Side-chain swaps in a minibinder against human MGME1

A phenylalanine on a loop, a few residues from two prolines, was the most distinctive feature of this site on MGME1 (UniProt Q9BQP7), a mitochondrial DNA maintenance nuclease. Every structure and outcome here was computed, and none was checked by experiment.

Target sequence: VPQNWFPIFNPERSDKPNASDPSVPLKIPLQRNVIPSVTRVLQQTMTKQQVFLLERWKQRMILELGEDGFKEYTSNVFLQGKRFHEALESILSPQETLKERDENLLKSGYIESVQHILKDVSGVRALESAVQHETLNYIGLLDCVAEYQGKLCVIDWKTSEKPKPFIQSTFDNPLQVVAYMGAMNHDTNYSFQVQCGLIVVAYKDGSPAHPHFMDAELCSQYWTKWLLRLEEYTEKKKNQ

Starting binder, 86 residues: SPLEELLKEIEYLLKIVEWLLKEAEELYKKGDPELALWLARMALDLAEEAARLAEETGNPELIRRAKELIERAKELIEEIERALKK

Predicted starting complex, target first:
């Protein structure tokens, strides 16, 4: 049980934004500050089992590719993920046309993979937008807030080169989503709240992406786990 | 010795599989069958790898433990998949 509990939802906020057809999604800029990001907190509080699996994977990749090959591989994976998020932001932005965008940005297996999900996404309210929790002292950059099958969600897009589970894509994805959600719901830059989450895992080969929907009850359960991870991070930094 | 190092790796891998299955079972019980399925599939992958390594050693106890965990993972996956089809 966390010692510094704080509610994920804000009862003073509506979960129904003012307009059904927003003209421009919010994009709050990320500002430099000294408080930790959601992803840093999660990275620094991995369990021994998660660390073992990640290090084992790294060692096997380095054995196969060499150190320089591994660095090139990870750089390419990062670049592909960045391009995927850029493409999604462009596709989902009503203000941007795609005619003069780099069409190669839109030609990827990952974009093909999410097409069936995108058909169910509407009412985009925020894209690549910063959130900050001033009370709990953490910051994040959420991918998207939009309706999915009629439910307003914080949506997080993940890439996977293979359809098999991978440590970076599994354990903490729900914690990341609810951390963004909790921050957004109490951030004065936002006038509405979101109670549901969606994680979408897209595949490099274009195979249909896997959606993982989380309703309000499930989000509340993961919020408690997020608070424990944040508390662990804070205690670890005090002892350094 | 190389054999002793391999045996230690297999034992720890089996402990990781047990941990993953425990986490998956808890997630399933708490109403997140999607994440539970992901963890159970990861557990199966690792258990099958542990079994292959155990066969190389000829150690019957490690082979038996790995096969038991494979069956446990398969049963959990089937249960979760049935629940997700509803």
């Amino acid at each position: 049980v966390p010692q510094n509990w704080f509610p994920i939802f804000n009862p003073e906020r509506s979960d129904k934004p003012n307009a059904s057809d927003p003209s421009v999604p919010l994009k709050i800029p990320l500002q430099r500050n000294v408080i930790p990001s959601v992803t840093r907190v999660l990275q620094q509080t991995m369990t021994k089992q998660q660390v073992f699996l990640l290090e084992r994977w790294k060692q096997r990749m380095i054995l196969e590719l060499g150190e320089d090959g591994f660095k090139e591989y990870t750089s390419n994976v990062f670049l592909q993920g960045k391009r995927f998020h850029e493409a999604l932001e462009s596709i989902l932005s009503p203000q941007e046309t795609l005619k003069e965008r780099d069409e190669n940005l839109l030609k990827s297996g990952y974009i093909e993979s999410v097409q069936h999900i995108l058909k169910d996404v509407s009412g985009v309210r925020a894209l690549e937008s910063a959130v900050q929790h001033e009370t709990l002292n953490y910051i994040g950059l959420l991918d998207c807030v939009a309706e999915y099958q009629g439910k307003l969600c914080v949506i997080d897009w993940k890439t996977s080169e293979k359809p098999k589970p991978f440590i970076q894509s599994t354990f903490d994805n729900p914690l990341q989503v609810v951390a963004y959600m909790g921050a957004m719901n109490h951030d004065t830059n936002y006038s509405f709240q979101v109670q549901c989450g969606l994680i979408v895992v897209a595949y490099k080969d274009g195979s249909p992406a896997h959606p993982h929907f989380m309703d309000a009850e499930l989000c509340s359960q993961y919020w408690t786990k997020w608070l424990l991870r944040l508390e662990e991070y804070t205690e670890k930094k005090k002892n350094q | 010795s190389p054999l002793e190092e391999l045996l230690k790796e297999i034992e720890y891998l089996l402990k990781i599989v047990e941990w993953l299955l425990k986490e998956a079972e808890e997630l399933y019980k708490k109403g997140d069958p999607e994440l539970a399925l992901w963890l159970a599939r990861m557990a199966l992958d690792l258990a099958e790898e542990a079994a292959r390594l155990a066969e190389e050693t000829g150690n019957p106890e490690l082979i038996r433990r790995a096969k038991e965990l494979i069956e446990r993972a398969k049963e959990l996956i089937e249960e979760i998949e049935r629940a997700l089809k509803k």

That phenylalanine, target F171, lay against binder W19 in helix 1 and L39 in helix 2. Binder D32, in the connecting loop, hydrogen-bonded to target H212 and Y222, while binder E9 and E49 paired with target arginines. Each design swapped binder residues in the incumbent, meaning the best design so far.

Design 1. With E23Y+W38Y applied, predicted binding was greatly reduced. Binder E23 in helix 1 had lacked a steady partner, while W38 in helix 2 had rested on target P165 and T170. The variant could not be placed reliably, so contacts could not explain the loss, and both swaps were dropped.

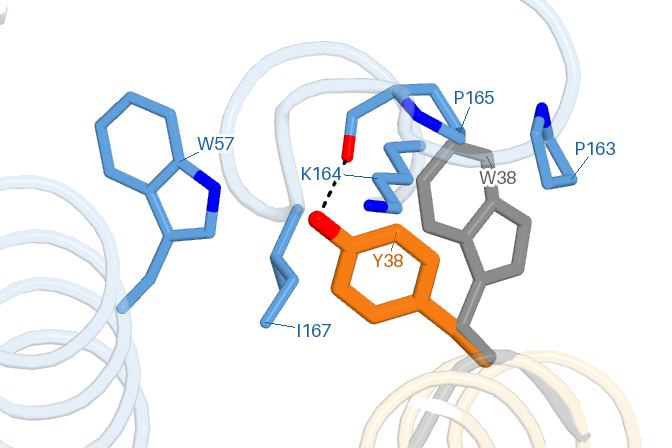
W38Y near target P163, K164 and P165, with the old binder overlaid on the new pose (old side chain gray, new orange, target blue). In every panel, a dashed line is a polar contact in that particular model; the text goes by what most predictions agree on, which may be fewer bonds.

Design 2. The I16A+W38Y+L46F variant was predicted to bind about as tightly as the incumbent. Binder A16 lost target Q49 and Y38 lost target T170, but the larger F46 in helix 2 reached target R56 and R60 as well as L53. Gains and losses may have cancelled, and nothing was kept.

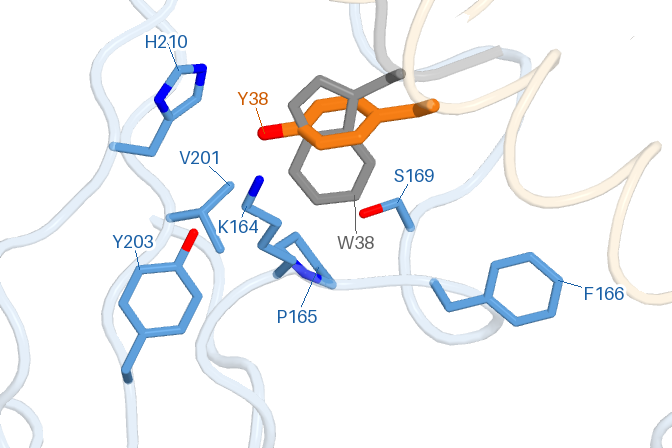
W38Y beside target K164, P165 and F166.

Design 3. Built from the incumbent, the D45Y variant was by far the weaker predicted binder and was discarded. Binder D45 in helix 2 had only grazed target K164, and the variant had no dependable placement. An acid may suit these basic surroundings, but that faint contact did not explain so large a drop.

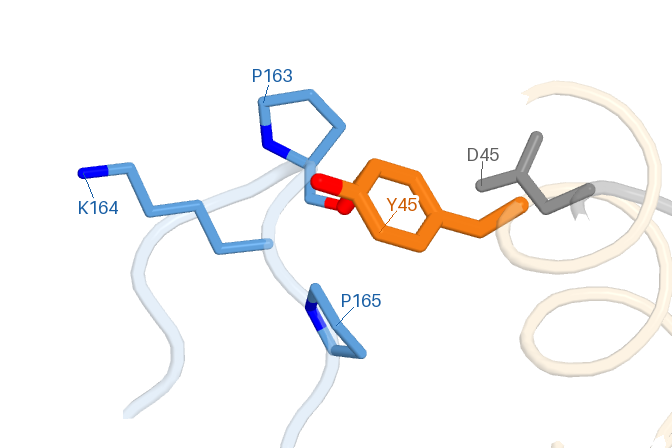
D45Y beside target P163, K164 and P165.

Design 4. With E9D+Y12W+W38Y applied, modelled binding was reduced. Shortening binder E9 in helix 1 cost its salt bridge to target R56, and binder M42 and L46 also lost contacts. Binder W12 still met target F52, and Y38 added target K164. The missing bridge was one plausible cause, and the starting design stayed.

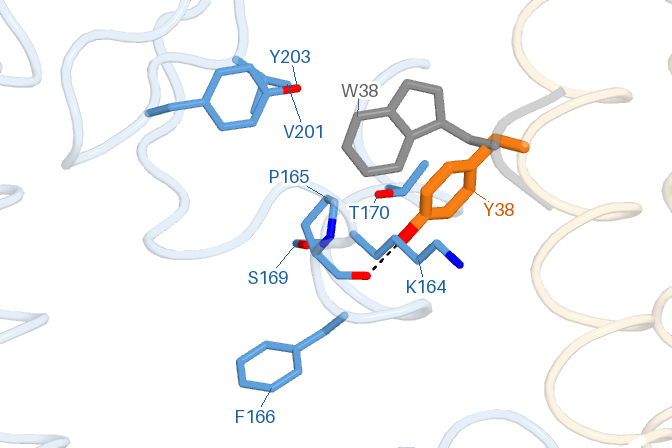
W38Y with target K164, P165 and T170.

Design 5. The E26D+W38Y+E49D variant was expected to bind far less tightly than the incumbent. Binder E49 in helix 2 had bridged target R56 and R60, whereas E26 in helix 1 had no regular contact. Without a trustworthy model of the new complex, no single swap could be blamed, and all were dropped.

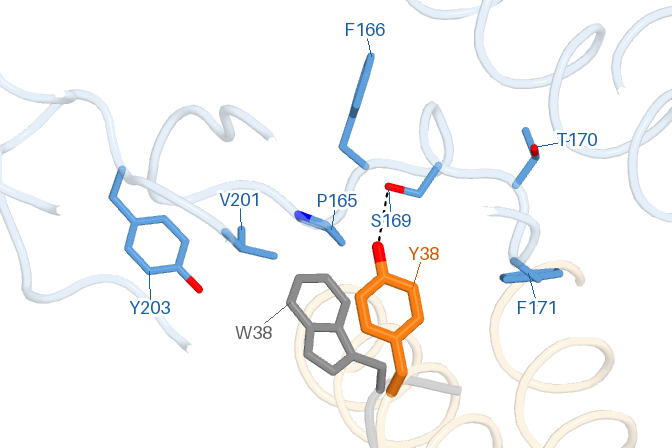
W38Y near target P165, T170 and F171.

Design 6. The I16S+L35Y variant was slightly the stronger predicted binder and became the incumbent. Binder L35 in helix 2 had leaned on target T170 and P174. Tyrosine kept the proline, added target H212 and hydrogen-bonded to the T170 backbone, which a leucine side chain cannot do. In helix 1, serine kept target Q49 and L53 but released F52.

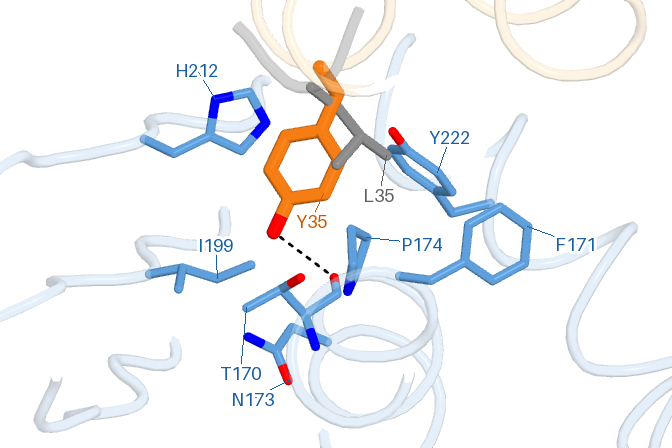
L35Y among target T170, P174 and H212.

Design 7. With D32Q+Y35T+L39V+L46I applied, computed binding fell sharply, and the swaps were rejected. They replaced the hydrogen-bonding D32 and Y35 along with the leucines touching target F171 and L53. Three beta-branched residues might also have strained helix 2, though no credible bound arrangement emerged to confirm any cause.

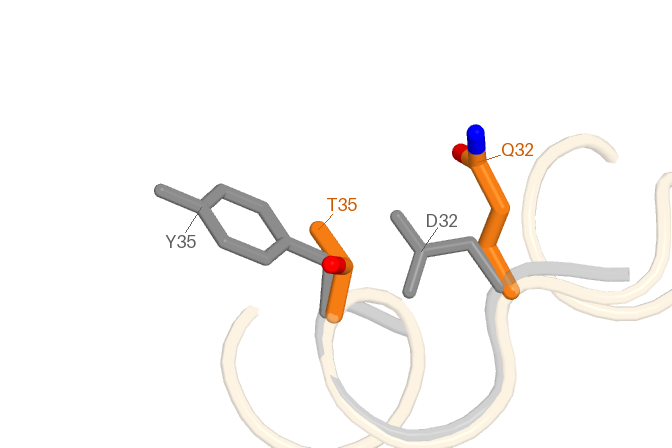
Y35T+D32Q, with the old binder overlaid on the new pose and no target residue near enough to draw.

Design 8. The D32Y+E34T+Y35L variant was predicted to bind far less tightly, so the incumbent held. Binder Y32 traded the hydrogen bonds to target H212 and Y222 for ones to target D215 and the L218 backbone. Binder T34 and L35 lost hydrogen bonds to target H212 and T170, respectively, and the binder shifted. This suggested that the polar network had helped position it.

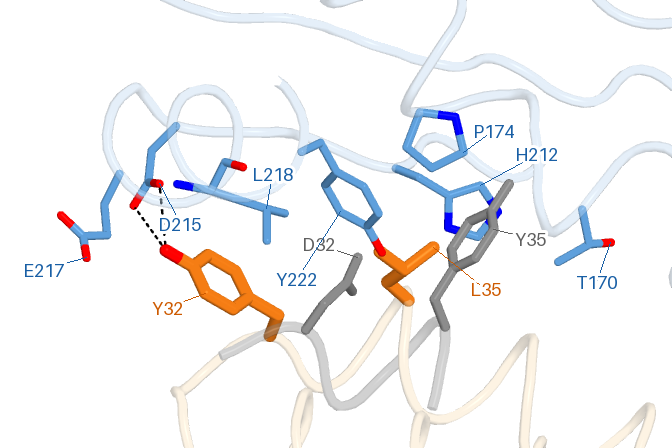
D32Y+Y35L with target H212, D215, L218 and Y222.

Design 9. The S16I+E34D+Y35F+W38Y variant was modelled as a slightly stronger binder and took over. Binder I16 regained target F52, and F35 gave up the backbone hydrogen bond but met target F171. Binder D34 touched target H212 without the earlier hydrogen bond, and Y38 kept only target P165. Added hydrophobic contact perhaps outweighed those losses.

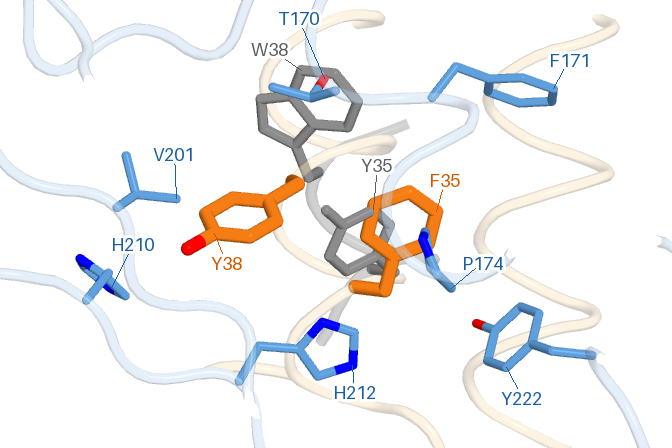
Y35F+W38Y near target F171, P174 and H212.

Design 10. With K30M+Y38W+E49D+L84E applied, predicted binding was slightly enhanced, and all four were kept. At the end of helix 1, lysine had only brushed the target, whereas methionine settled against target Q221, Y222 and K225, plausibly helped by its lack of positive charge. The broader W38 ring added target T170 and F171. Binder D49 bridged target R56 but no longer R60, and position 84 in helix 3 had no steady contact either way.

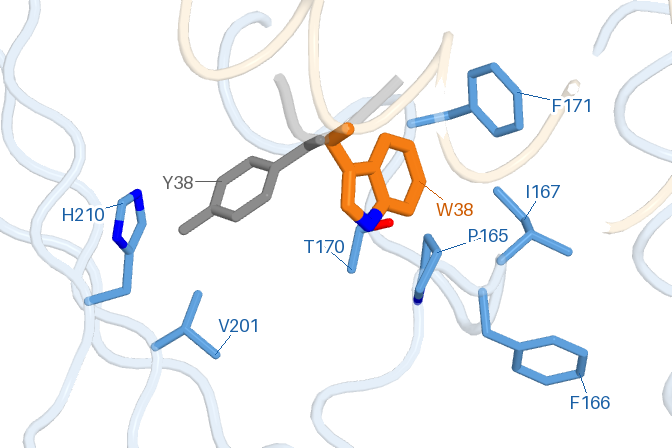
Y38W beside target P165, T170 and F171.

Design 11. The Y12Q+I16S+L46F variant was predicted to bind far more tightly than the incumbent and replaced it. Binder F46 pressed against target L53 and R56, which leucine had scarcely reached. Binder Q12 stayed on target F52, while S16 left it. Binder W19 gained target T47 and Q50, and D45 paired with target R60. A small side chain at 16 and a large one at 46 may have improved the seating, although a similar pairing brought no gain in design 2.

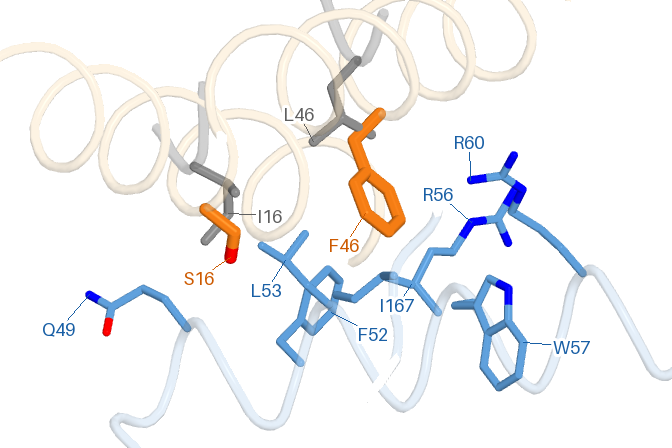
I16S+L46F with target Q49, F52, L53 and R56.

Design 12. The Q12E variant was computed to be neither stronger nor weaker and was not adopted. Glutamate lay against target F52 as the similarly shaped glutamine had, so charge seemed to matter little there. Binder S16 and W19 lost some contacts without evident cost.

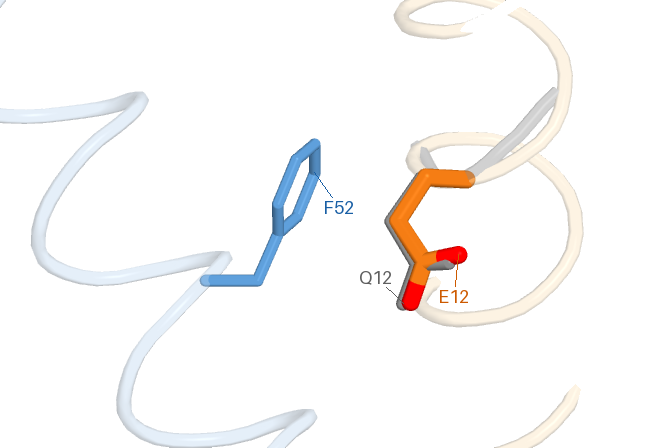
Q12E beside target F52.

Design 13. With S16T applied, expected binding was reduced, so serine stayed. Threonine touched target F52 instead of Q49, binder W19 lost target T47, and binder D45 lost its bridge to target R60. The extra methyl may have nudged the helices. Bulk alone seemed an incomplete explanation, since design 9 had accommodated isoleucine.

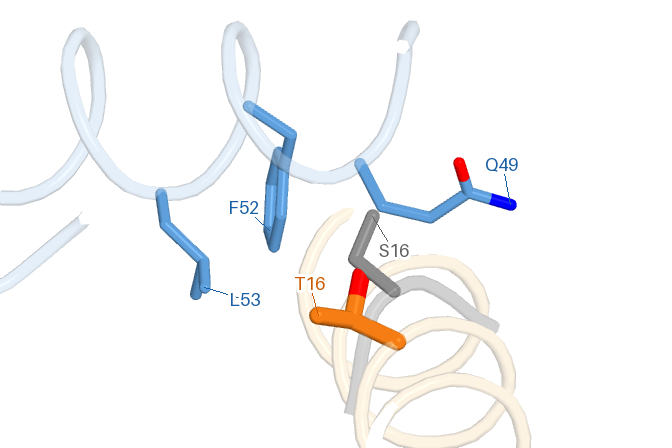
S16T among target Q49, F52 and L53.

Design 14. The D34Y variant was predicted to bind about as tightly as the incumbent, which remained. Early in helix 2, aspartate had touched only target H212, while tyrosine also covered target strand residues V201 and H210. However, binder W19 and L39 lost target F171 and binder W38 lost target P165, possibly offsetting the gain.

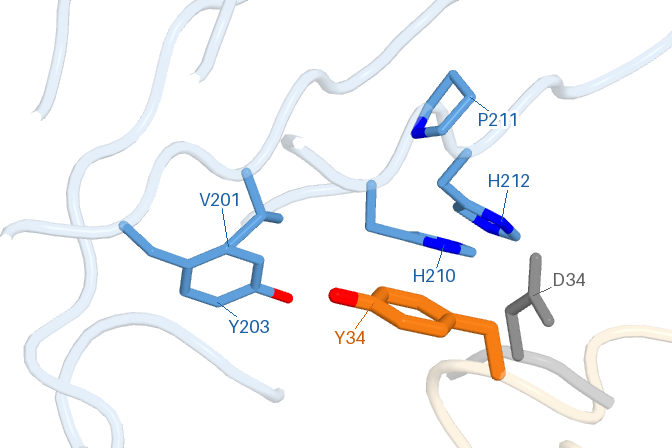
D34Y with target V201, H210 and H212.

Design 15. The Q12E+D34F+F35Y variant was slightly the stronger predicted binder and was kept. Binder F34 spread from target H212 onto V201 and H210. Binder Y35 left target T170 and F171, kept P174, reached I199 and H212, and hydrogen-bonded to N173. Binder E12 stayed on target F52. Since Q12E alone had been neutral, the two rings were the likelier contributors.

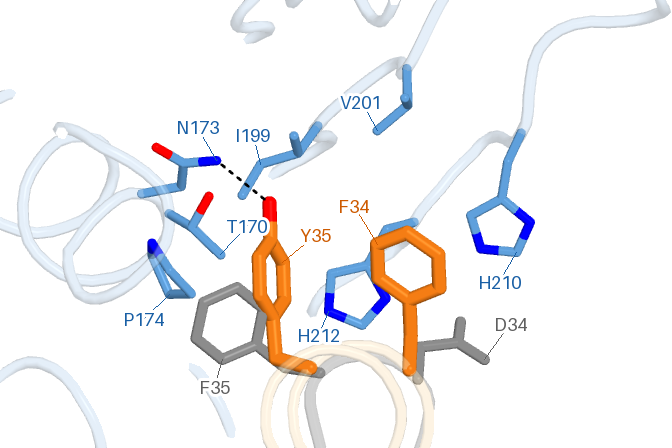
F35Y+D34F among target N173, I199, V201, H210 and H212.

Design 15 was the best overall, with a confidently modelled interface and far better predicted binding than the start. Its net swaps were Y12E+I16S+K30M+E34F+L35Y+L46F+E49D+L84E.

Final sequence: SPLEELLKEIEELLKSVEWLLKEAEELYKMGDPFYALWLARMALDFAEDAARLAEETGNPELIRRAKELIERAKELIEEIERAEKK

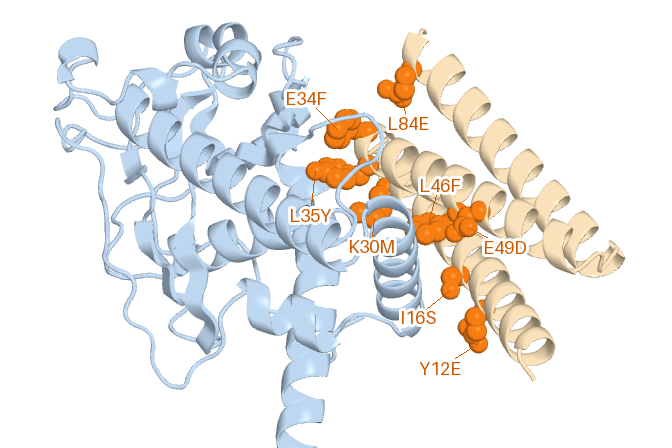
The final complex, with the target pale blue, the binder pale orange and side chains that differ from the start as orange spheres.

The predictions favored a hydrophobic centre, with binder W19, L20, L39 and M42 around target F171 and a ring at binder 38 against target P165. They also favored aromatics at binder 34 and 35 over the target's strands, methionine at 30 against target Y222, and phenylalanine at 46 together with serine at 16 near target L53, though all these gains came in combinations. On the polar side, they favored keeping binder D32 for target H212 and Y222, and acids at binder 45 and 49 for target R56 and R60. Binder position 12 tolerated glutamine or glutamate. The clearest things to avoid were tyrosine at 45 and threonine in place of serine at 16, while replacing D32 or shortening E9 was disfavored only on the evidence of combined swaps.